A leucine on a surface loop was the most distinctive residue of this site on an IclR family transcriptional regulator from Pasteurellaceae. Beside it ran a helical face, hydrophobic at the near end and polar at the far end. The binder was a three-helix miniprotein of 86 residues.

Target sequence: MTELKGTDNKATRRVLNVIRALKGYSLGGLSNTEIAERLHESPVNITRALAVLIDEGFAIKLDNGRFALSIQVLQIATAHSNECNSAIDRVHQLNQRIAAGALN

Starting binder: SSTLLRHGREAWEVLQGLTNDLIASHRRRGNEAAVRDLKRLYDDMERAFNLLDALLQQPEPDMAKVEAIIKEIEGLIARVFAYVGQ

Predicted complex (target, then binder):
């Protein structure tokens, strides 16, 4: 299969890196300055990236002036978890049936 | 109500569901150690989110206590997510 290659897009990559920087700060968030420092980016570029995330509903601005990932991101992660656990449960149930048959 | 107050309430609703689903899944697989740990995490999160909610409803919230409980909750969330896909 051909590897997917796109044009280098610093603005798009920056938006995704802001999501990564907010990992672990889901409730209290980080300031623009804290994000900029972690990503080695200018505050202007981080403000632009945050604006995109807020417009798309992936980030929110909190009363303390910090930014956190929105509940939409948590819901996506939870749905993914449920799908993974359902698959694990099905494999576990199959293995129990195989093991029960092997003990005959 | 503040954006932090609403954000906390919405987060707790989703995390209750996630944690209960993880408990049910691990119980079905017979992983009783995970079940006990997840139940403890649930109780700790419930206490911490209730405290956060109460603090944020005060007219002038004690922001040092708010920040401390936020850090505790964020640590608890990380521990719950360690069970995702296990």
């Amino acid at each position: 299969m051909t590897e997917l290659k796109g044009t280098d897009n610093k603005a798009t990559r920056r938006v995704l890196n802001v999501i990564r920087a907010l990992k672990g700060y889901s409730l209290g968030g980080l300031s623009n300055t804290e994000i900029a420092e972690r990503l080695h980016e200018s505050p202007v570029n981080i403000t632009r990236a945050l604006a995109v995330l807020i417009d798309e509903g992936f980030a929110i601005k909190l009363d303390n002036g910090r930014f956190a990932l929105s509940i939409q991101v948590l819901q996506i992660a939870t749905a993914h978890s449920n799908e993974c656990n359902s698959a694990i449960d099905r494999v576990h149930q199959l293995n129990q049936r195989i093991a029960a048959g092997a003990l005959n | 109500s503040s954006t932090l107050l609403r954000h906390g309430r919405e987060a707790w609703e989703v995390l209750q569901g996630l944690t209960n689903d993880l408990i049910a899944s691990h119980r079905r697989r017979g992983n009783e150690a995970a079940v006990r740990d997840l139940k403890r995490l649930y109780d700790d999160m419930e206490r911490a989110f209730n405290l956060l909610d109460a603090l944020l409803q005060q007219p002038e919230p004690d922001m040092a206590k708010v920040e401390a409980i936020i850090k505790e909750i964020e640590g608890l969330i990380a521990r719950v997510f360690a069970y995702v896909g296990q």

All structures and binding effects described here were model predictions, and experiments might show something different.

In the starting complex, that leucine, the target's Leu27, lay among binder residues His7, Phe49, Ile70, Ile73 and Glu74. The binder's first helix spanned the site. Its Ser2 and Thr3 hydrogen-bonded to target Asp63, its middle covered target Ile71, Leu74 and Thr78, and its Arg28 and Arg29 formed salt bridges with target Asp89. Each design was made by substitution in the best binder so far, called the reference, and was compared with it.

With Phe49Leu, the binder was predicted to hold the target far more loosely. Phe49, on the second helix, had rested against target Leu27, but the variant could not be placed reliably, so its contacts were unknown. The smaller leucine may have left a gap between the binder's helices and unsettled the surface they presented.

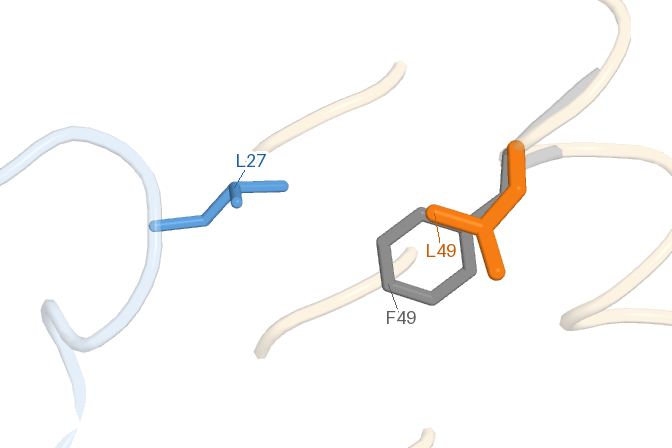
Phe49Leu near target Leu27, with the variant overlaid on the earlier pose, the old side chain in gray, the new one in orange and the target residue in blue. These views use one predicted model apiece and draw its polar contacts as dashes; only those that persist from model to model count as bonds in the text.

Given Thr3Met, predicted binding dropped steeply. Near the start of the first helix, Thr3 had hydrogen-bonded to target Asp63 through both its backbone and its side chain. No dependable arrangement emerged for the variant. Methionine is longer and has no hydroxyl, so it probably suited this close polar contact poorly.

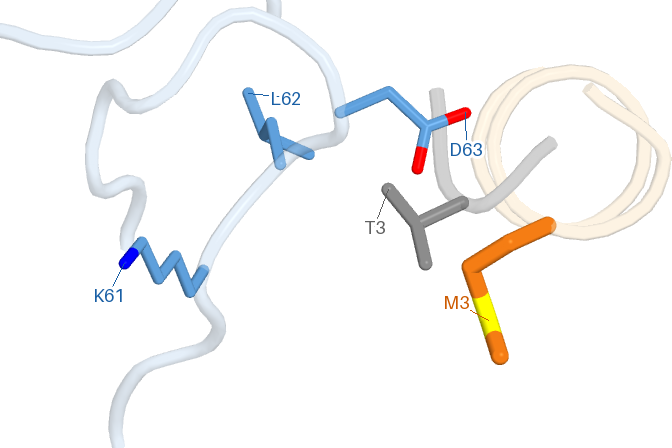
Thr3Met overlaid on the earlier pose, beside target Lys61, Leu62 and Asp63.

Leu22Phe + Arg29Asn amounted to a large computed setback. On the first helix, Phe22 settled against target Ser81, which leucine had only grazed. Asn29, however, gave up arginine's salt bridge to target Asp89 and its packing against Ile88 and His92. Binder Ser25 also lost its hydrogen bond to Asp89, and binder Phe81 left target Ala77. Shortening residue 29 seemed the likelier cause, although the two substitutions were not separated.

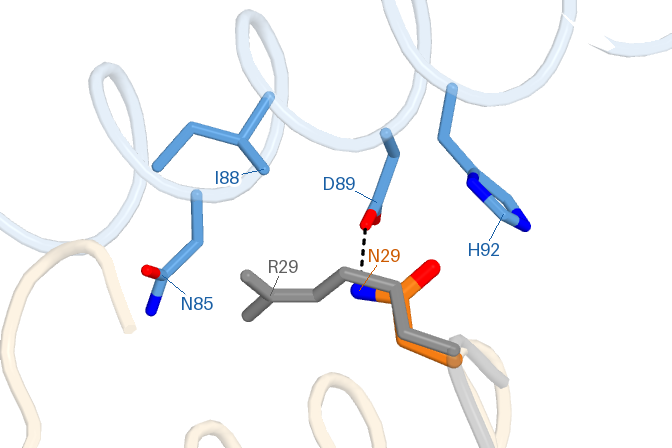
Arg29Asn with target Asn85, Ile88, Asp89 and His92.

When Arg28Met was introduced, the predicted verdict was severe impairment. Arg28, late in the first helix, had paired with target Asp89, and an uncharged methionine cannot form such a salt bridge. The lost charge was a plausible explanation, though the variant's position was too uncertain to confirm it. The starting binder remained the reference.

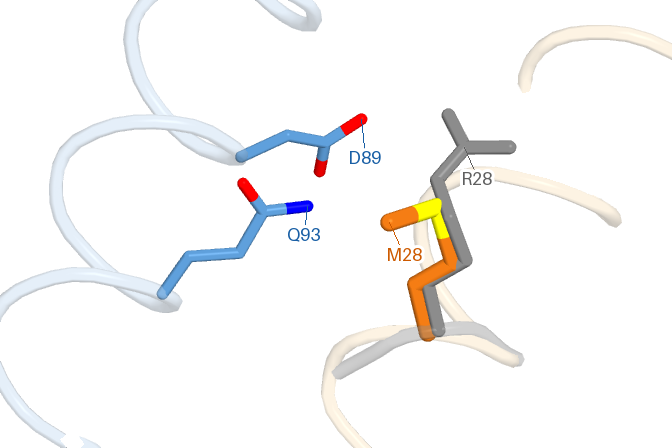
Arg28Met overlaid on the earlier pose, near target Asp89 and Gln93.

The design carrying Glu13Lys + Asp21Asn was predicted to bind more tightly. Both positions lay on the first helix. Residue 13 made no lasting target contact in either form, Asn21 kept the hydrogen bond that aspartate had made to target Asn82, and binder Val14 gained a contact with target Gln75. A less negative helix may have suited a surface bearing Asp89, but neither substitution could be credited alone. Both were carried forward in the new reference.

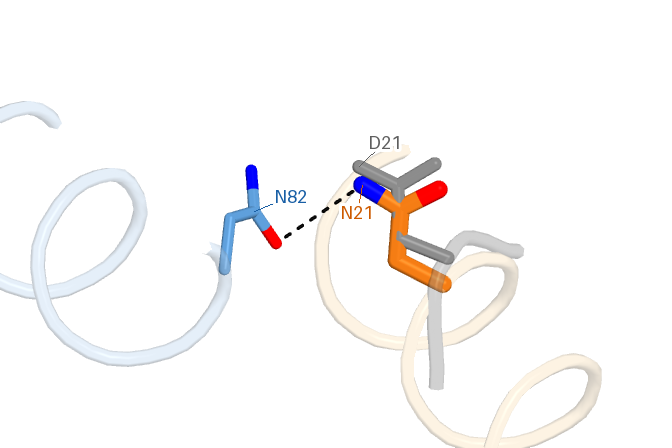
Asp21Asn beside target Asn82.

Modelled binding fell sharply with Arg29Lys. In the reference, Arg29 lay against target Ile88 and His92, whereas the lysine variant yielded no trustworthy complex. Since the positive charge was retained, the result suggested that arginine's reach and flat guanidinium group mattered here.

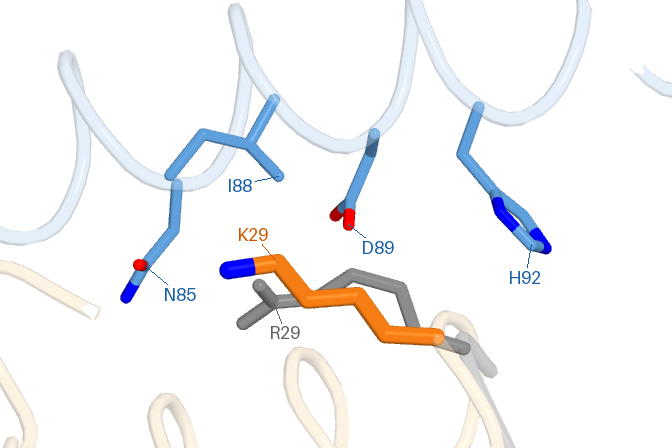
Arg29Lys overlaid on the earlier pose, with target Asn85, Ile88, Asp89 and His92.

For Ser25Ile, the prediction was a setback. Ser25, on the first helix, had touched target Asn85 and hydrogen-bonded to Asp89; isoleucine kept only the former contact. Binder Arg29 left target Ile88 and His92 for a hydrogen bond to Asn85, and the backbone of binder Arg28 lost its bond to His92. A branched hydrocarbon in place of a small hydroxyl apparently disturbed the surrounding polar network.

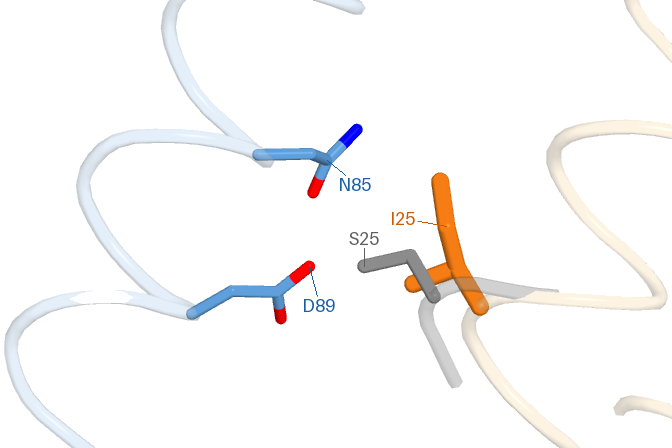
Ser25Ile with target Asn85 and Asp89.

With Val14Ile + Arg29Glu in place, the computed verdict was a large impairment. In the middle of the first helix, Ile14 kept valine's contacts with target Leu74 and Gln75 and added Ile71 and Thr78. Glu29 scarcely reached target Ile88 and His92, and the hydrogen bonds from binder Ser25 to Asp89 and from the binder's Arg28 backbone to His92 disappeared. Replacing arginine with an acid near Asp89 probably outweighed any benefit of the added packing, though Val14Ile was not tested alone.

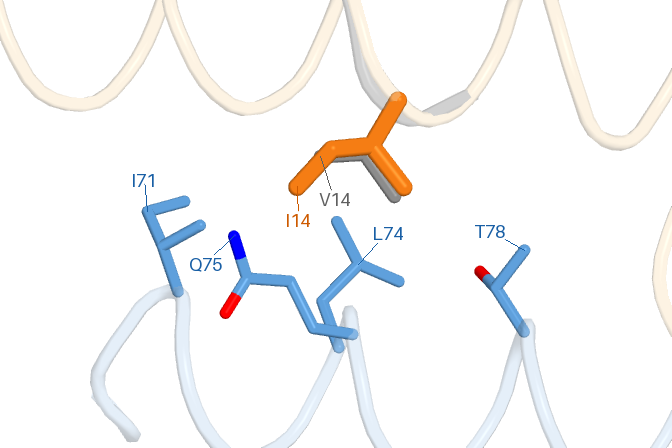
Val14Ile among target Ile71, Leu74, Gln75 and Thr78.

Ala11Met gave a binder expected to grip the target more tightly. Alanine, on the first helix, had only skimmed target Leu27, Ile71 and Leu74. The long, flexible methionine reached target Ser26 and Leu27, presumably filling space beside the loop. Binder Phe49 lost its contact with Leu27 in the process, which suggested that the earlier cost of Phe49Leu involved more than that contact. Met11 joined Lys13 and Asn21 in the reference.

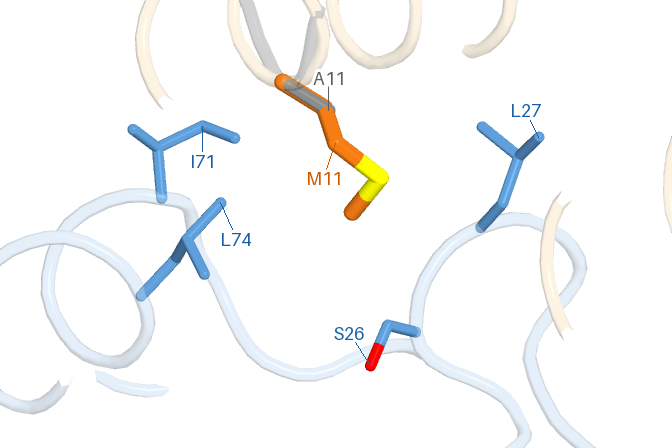
Ala11Met with target Ser26, Leu27, Ile71 and Leu74.

Predicted binding dropped with Phe81Tyr + Gly85Phe. On the third helix, Phe81 had covered target Leu74 and Ala77, while tyrosine retained only Leu74. In the binder's tail, Gly85 had brushed target Cys84 and Ile88, and phenylalanine found no consistent partner. The added hydroxyl may have been unwelcome on a nonpolar patch, but the bulkier tail could also have contributed.

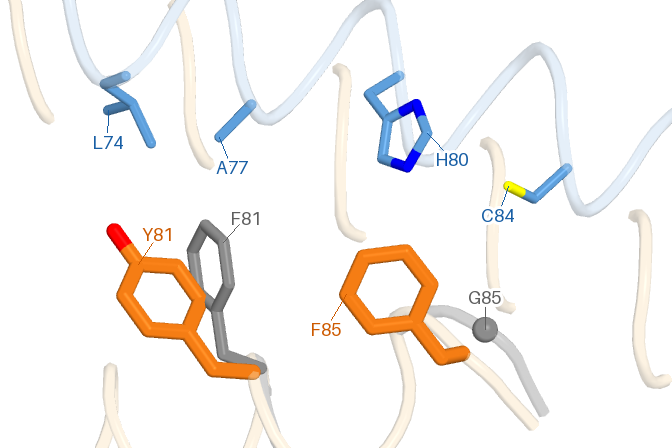
Phe81Tyr + Gly85Phe with target Leu74, Ala77, His80 and Cys84.

Ser1Lys came out as a neutral change in the prediction. The binder's first residue had made only glancing contact with target Asp63, and lysine formed no persistent interaction despite its complementary charge. The chain end was probably too mobile to hold a salt bridge, and the substitution was not kept.

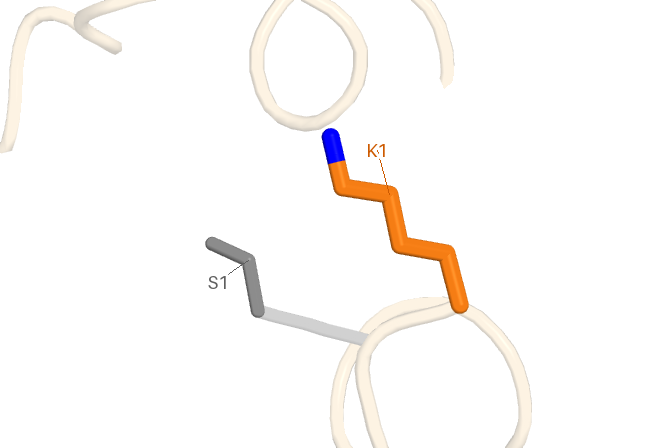
Ser1Lys, with the old binder overlaid on the new pose and no target residue near enough to be drawn.

When His7Arg was introduced, modelled binding was greatly impaired. His7, on the first helix, had hydrogen-bonded to the backbone of target Ser26 while nestling among Leu27, Ile60, Leu62 and Ile71. Arginine kept that bond and added another to the backbone of target Leu69, but lost Leu62. Binder Thr3, Leu52 and Ile70 also parted from target Leu62, Leu27 and Gly28, respectively. This largely hydrophobic recess seemed to suit a compact ring better than a long, charged side chain.

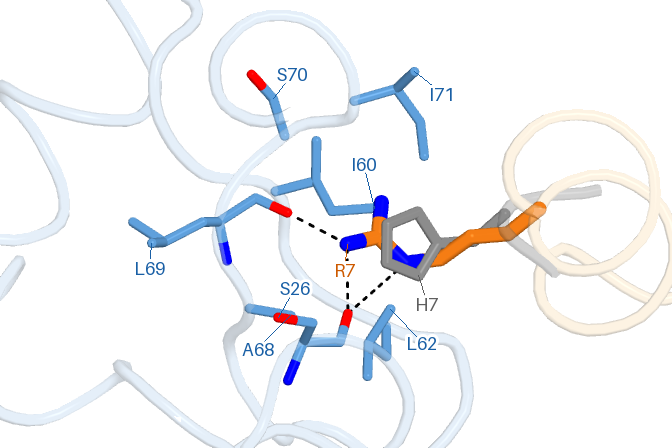
His7Arg with target Ser26, Ile60, Leu62, Ala68, Leu69, Ser70 and Ile71.

With Ile70Val, the design was predicted to bind about as well as the reference, which stayed unchanged. On the third helix, the shorter valine still met target Leu27 but no longer Gly28. Binder His7 lost contact with target Ile71, while binder Thr3 gained a hydrogen bond to the backbone of target Asp63. A smaller side chain with the same branching was apparently sufficient.

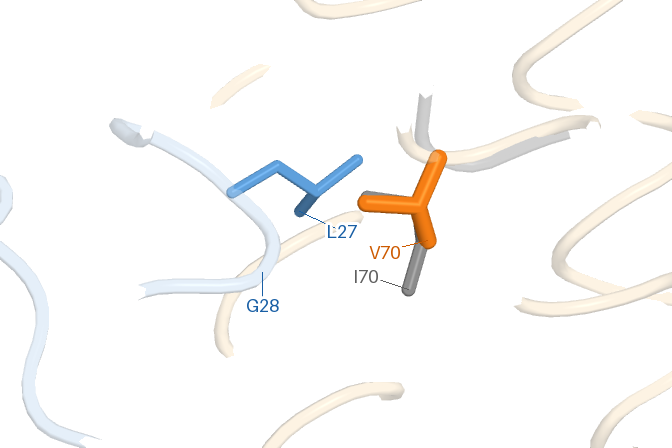
Ile70Val beside target Leu27 and Gly28.

Computed binding stayed roughly level with Thr3Asn + Glu67Asp. Asn3 gave up threonine's side-chain bond to target Asp63 and its contact with Leu62, but kept the backbone bond to Asp63 and added a hydrogen bond to the main chain of target Lys61. On the third helix, the shorter Asp67 lost the salt bridge to target Arg66. Either that bridge contributed little or the two substitutions offset each other. Neither was retained.

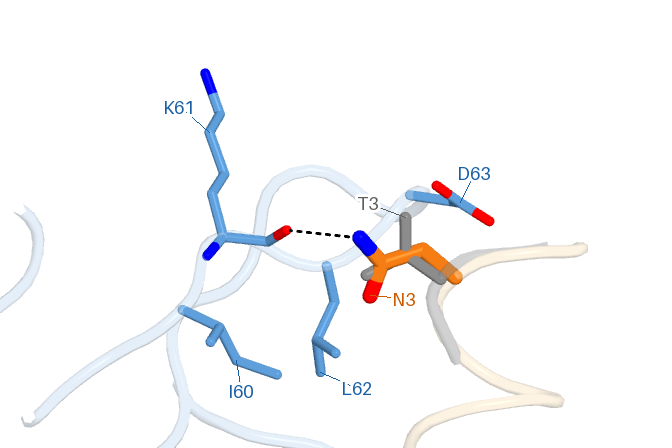
Thr3Asn with target Ile60, Lys61, Leu62 and Asp63.

For Ser1Thr, the predicted effect was neutral, and the reference stood. Serine's faint contact with target Asp63 vanished, while binder Thr3 exchanged its contact with target Leu62 for a hydrogen bond to the Asp63 backbone. As with lysine, the terminal side chain seemed to matter little.

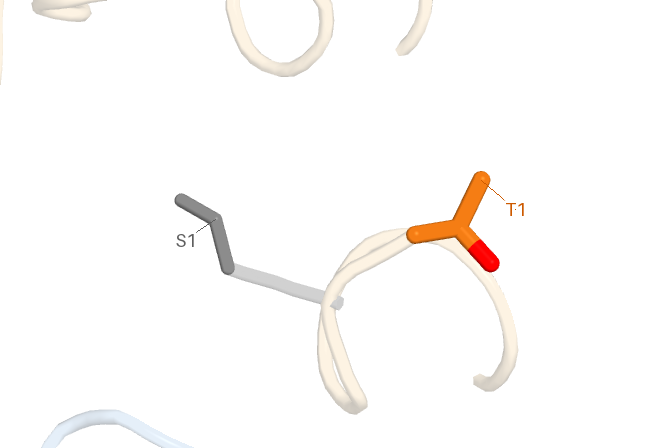
Ser1Thr, with the old binder overlaid on the new pose and no target residue close enough to appear.

Once Leu4Trp + Arg29Ser was introduced, the model's verdict was severe impairment. Early in the first helix, Leu4 had leaned on target Leu27. Trp4 instead hydrogen-bonded to that residue's backbone, bonded through its own backbone to target Asp63 and touched Asn64, while binder Thr3 lost target Leu62. Ser29 kept only a trace of contact with target His92, where arginine in this reference had engaged Ile88, His92 and Asp89. The result matched the other replacements of Arg29, although tryptophan's share remained unknown.

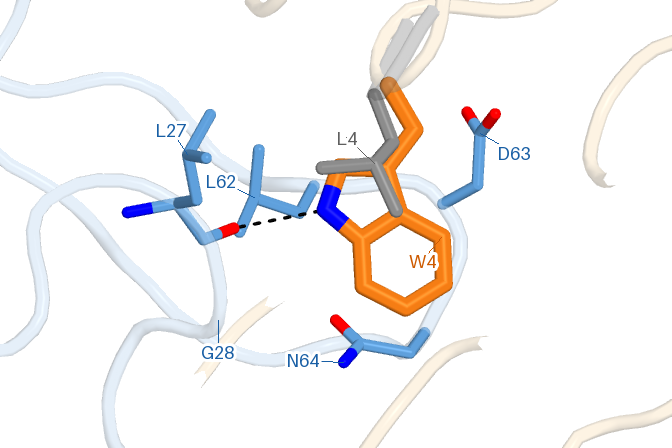
Leu4Trp with target Leu27, Gly28, Leu62, Asp63 and Asn64.

The Leu22Ser + Ile70Leu design was predicted to bind far more loosely. Residue 22 had been marginal to target Ser81 and Asn85, and as serine it only grazed Asn85. Leu70 kept target Leu27 but lost Gly28, as valine had without penalty. Nearby, binder Met11 moved from target Ser26 to Leu74, binder Phe49 replaced Leu52 against target Leu27, and binder His7 lost target Ile71. These exchanges did not clearly explain so large a loss; either substitution may have disturbed the binder's own core.

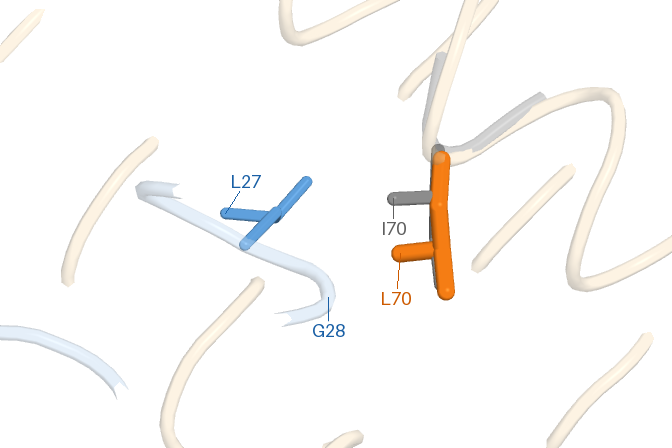
Ile70Leu beside target Leu27 and Gly28.

Given Asn21Tyr + Ile70Val, predicted binding declined. Tyr21 lay against target Asn82 and Asn85 and hydrogen-bonded to the backbone of Asn82 rather than its side chain. Binder Ser25 lost contact with Asn85, binder Arg29 gained a hydrogen bond to it, and target Ile71 met binder Val14 instead of His7. Val70 again touched only target Leu27. Because Ile70Val alone had been neutral, the bulky tyrosine was the more probable cause.

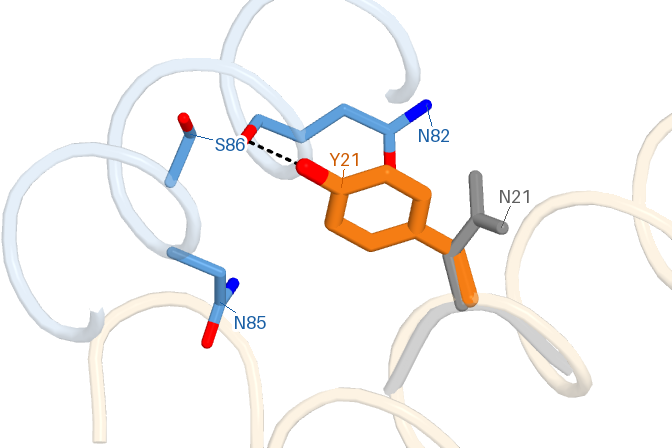
Asn21Tyr with target Asn82, Asn85 and Ser86.

Leu52Val was computed to be a neutral change and was not adopted. Leu52, on the second helix, had reached target Leu27, whereas valine made no sustained contact with the target. With other binder side chains still surrounding Leu27, this contact appeared dispensable.

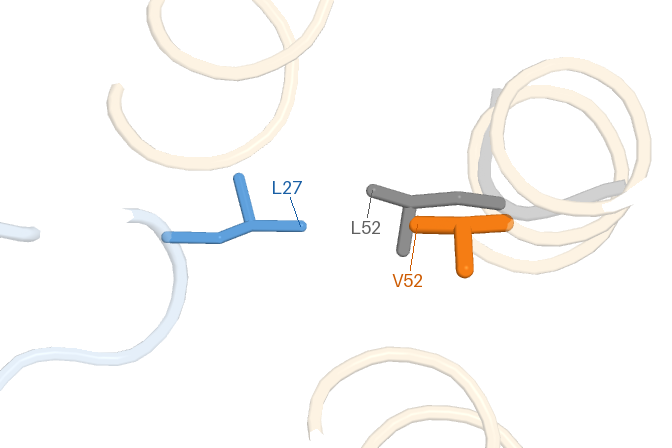
Leu52Val near target Leu27.

The best design overall was Ala11Met + Glu13Lys + Asp21Asn. It was predicted to bind far better than the starting binder, and its interface was modelled with confidence.

Final binder: SSTLLRHGREMWKVLQGLTNNLIASHRRRGNEAAVRDLKRLYDDMERAFNLLDALLQQPEPDMAKVEAIIKEIEGLIARVFAYVGQ

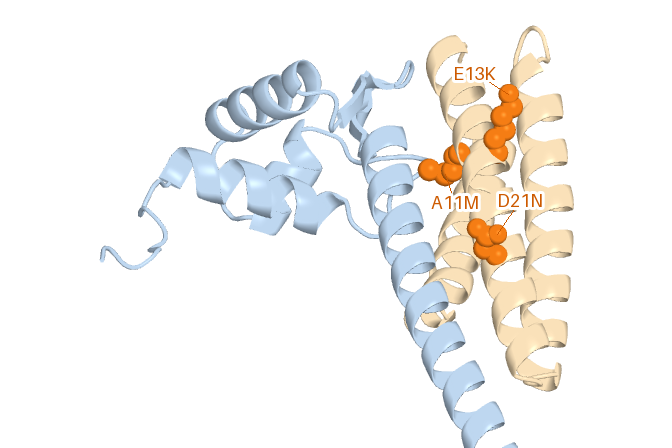
The whole final complex, with the target in pale blue, the binder in pale orange and the side chains of Ala11Met + Glu13Lys + Asp21Asn as orange spheres.

Taken together, the predictions favored a binder that enclosed target Leu27 in nonpolar side chains, with methionine at position 11 and isoleucine or valine at 70. They preferred histidine to arginine at 7 and phenylalanine to leucine at 49, the latter perhaps for support of the fold. Binder Glu74, never varied, hydrogen-bonded to the backbone of the same target loop. Beside target Asp63, a small polar residue appeared to suit binder position 3. Along the target's helical face, binder Val14, Leu15, Leu18 and Phe81 supplied hydrophobic cover for Leu74, Ala77 and Thr78.

At the polar end, the favored binder had asparagine at 21, adopted together with lysine at 13, serine at 25, and arginines at 28 and 29 facing target Asp89. Every design that replaced Arg29 was predicted to bind far worse, even when lysine preserved the charge. Binder positions 1 and 52, and possibly 67, tolerated the substitutions tried. The predictions argued against removing either arginine, putting bulky side chains at 21 or 25, or placing a long, charged side chain in the recess at 7, even where doing so added new contacts.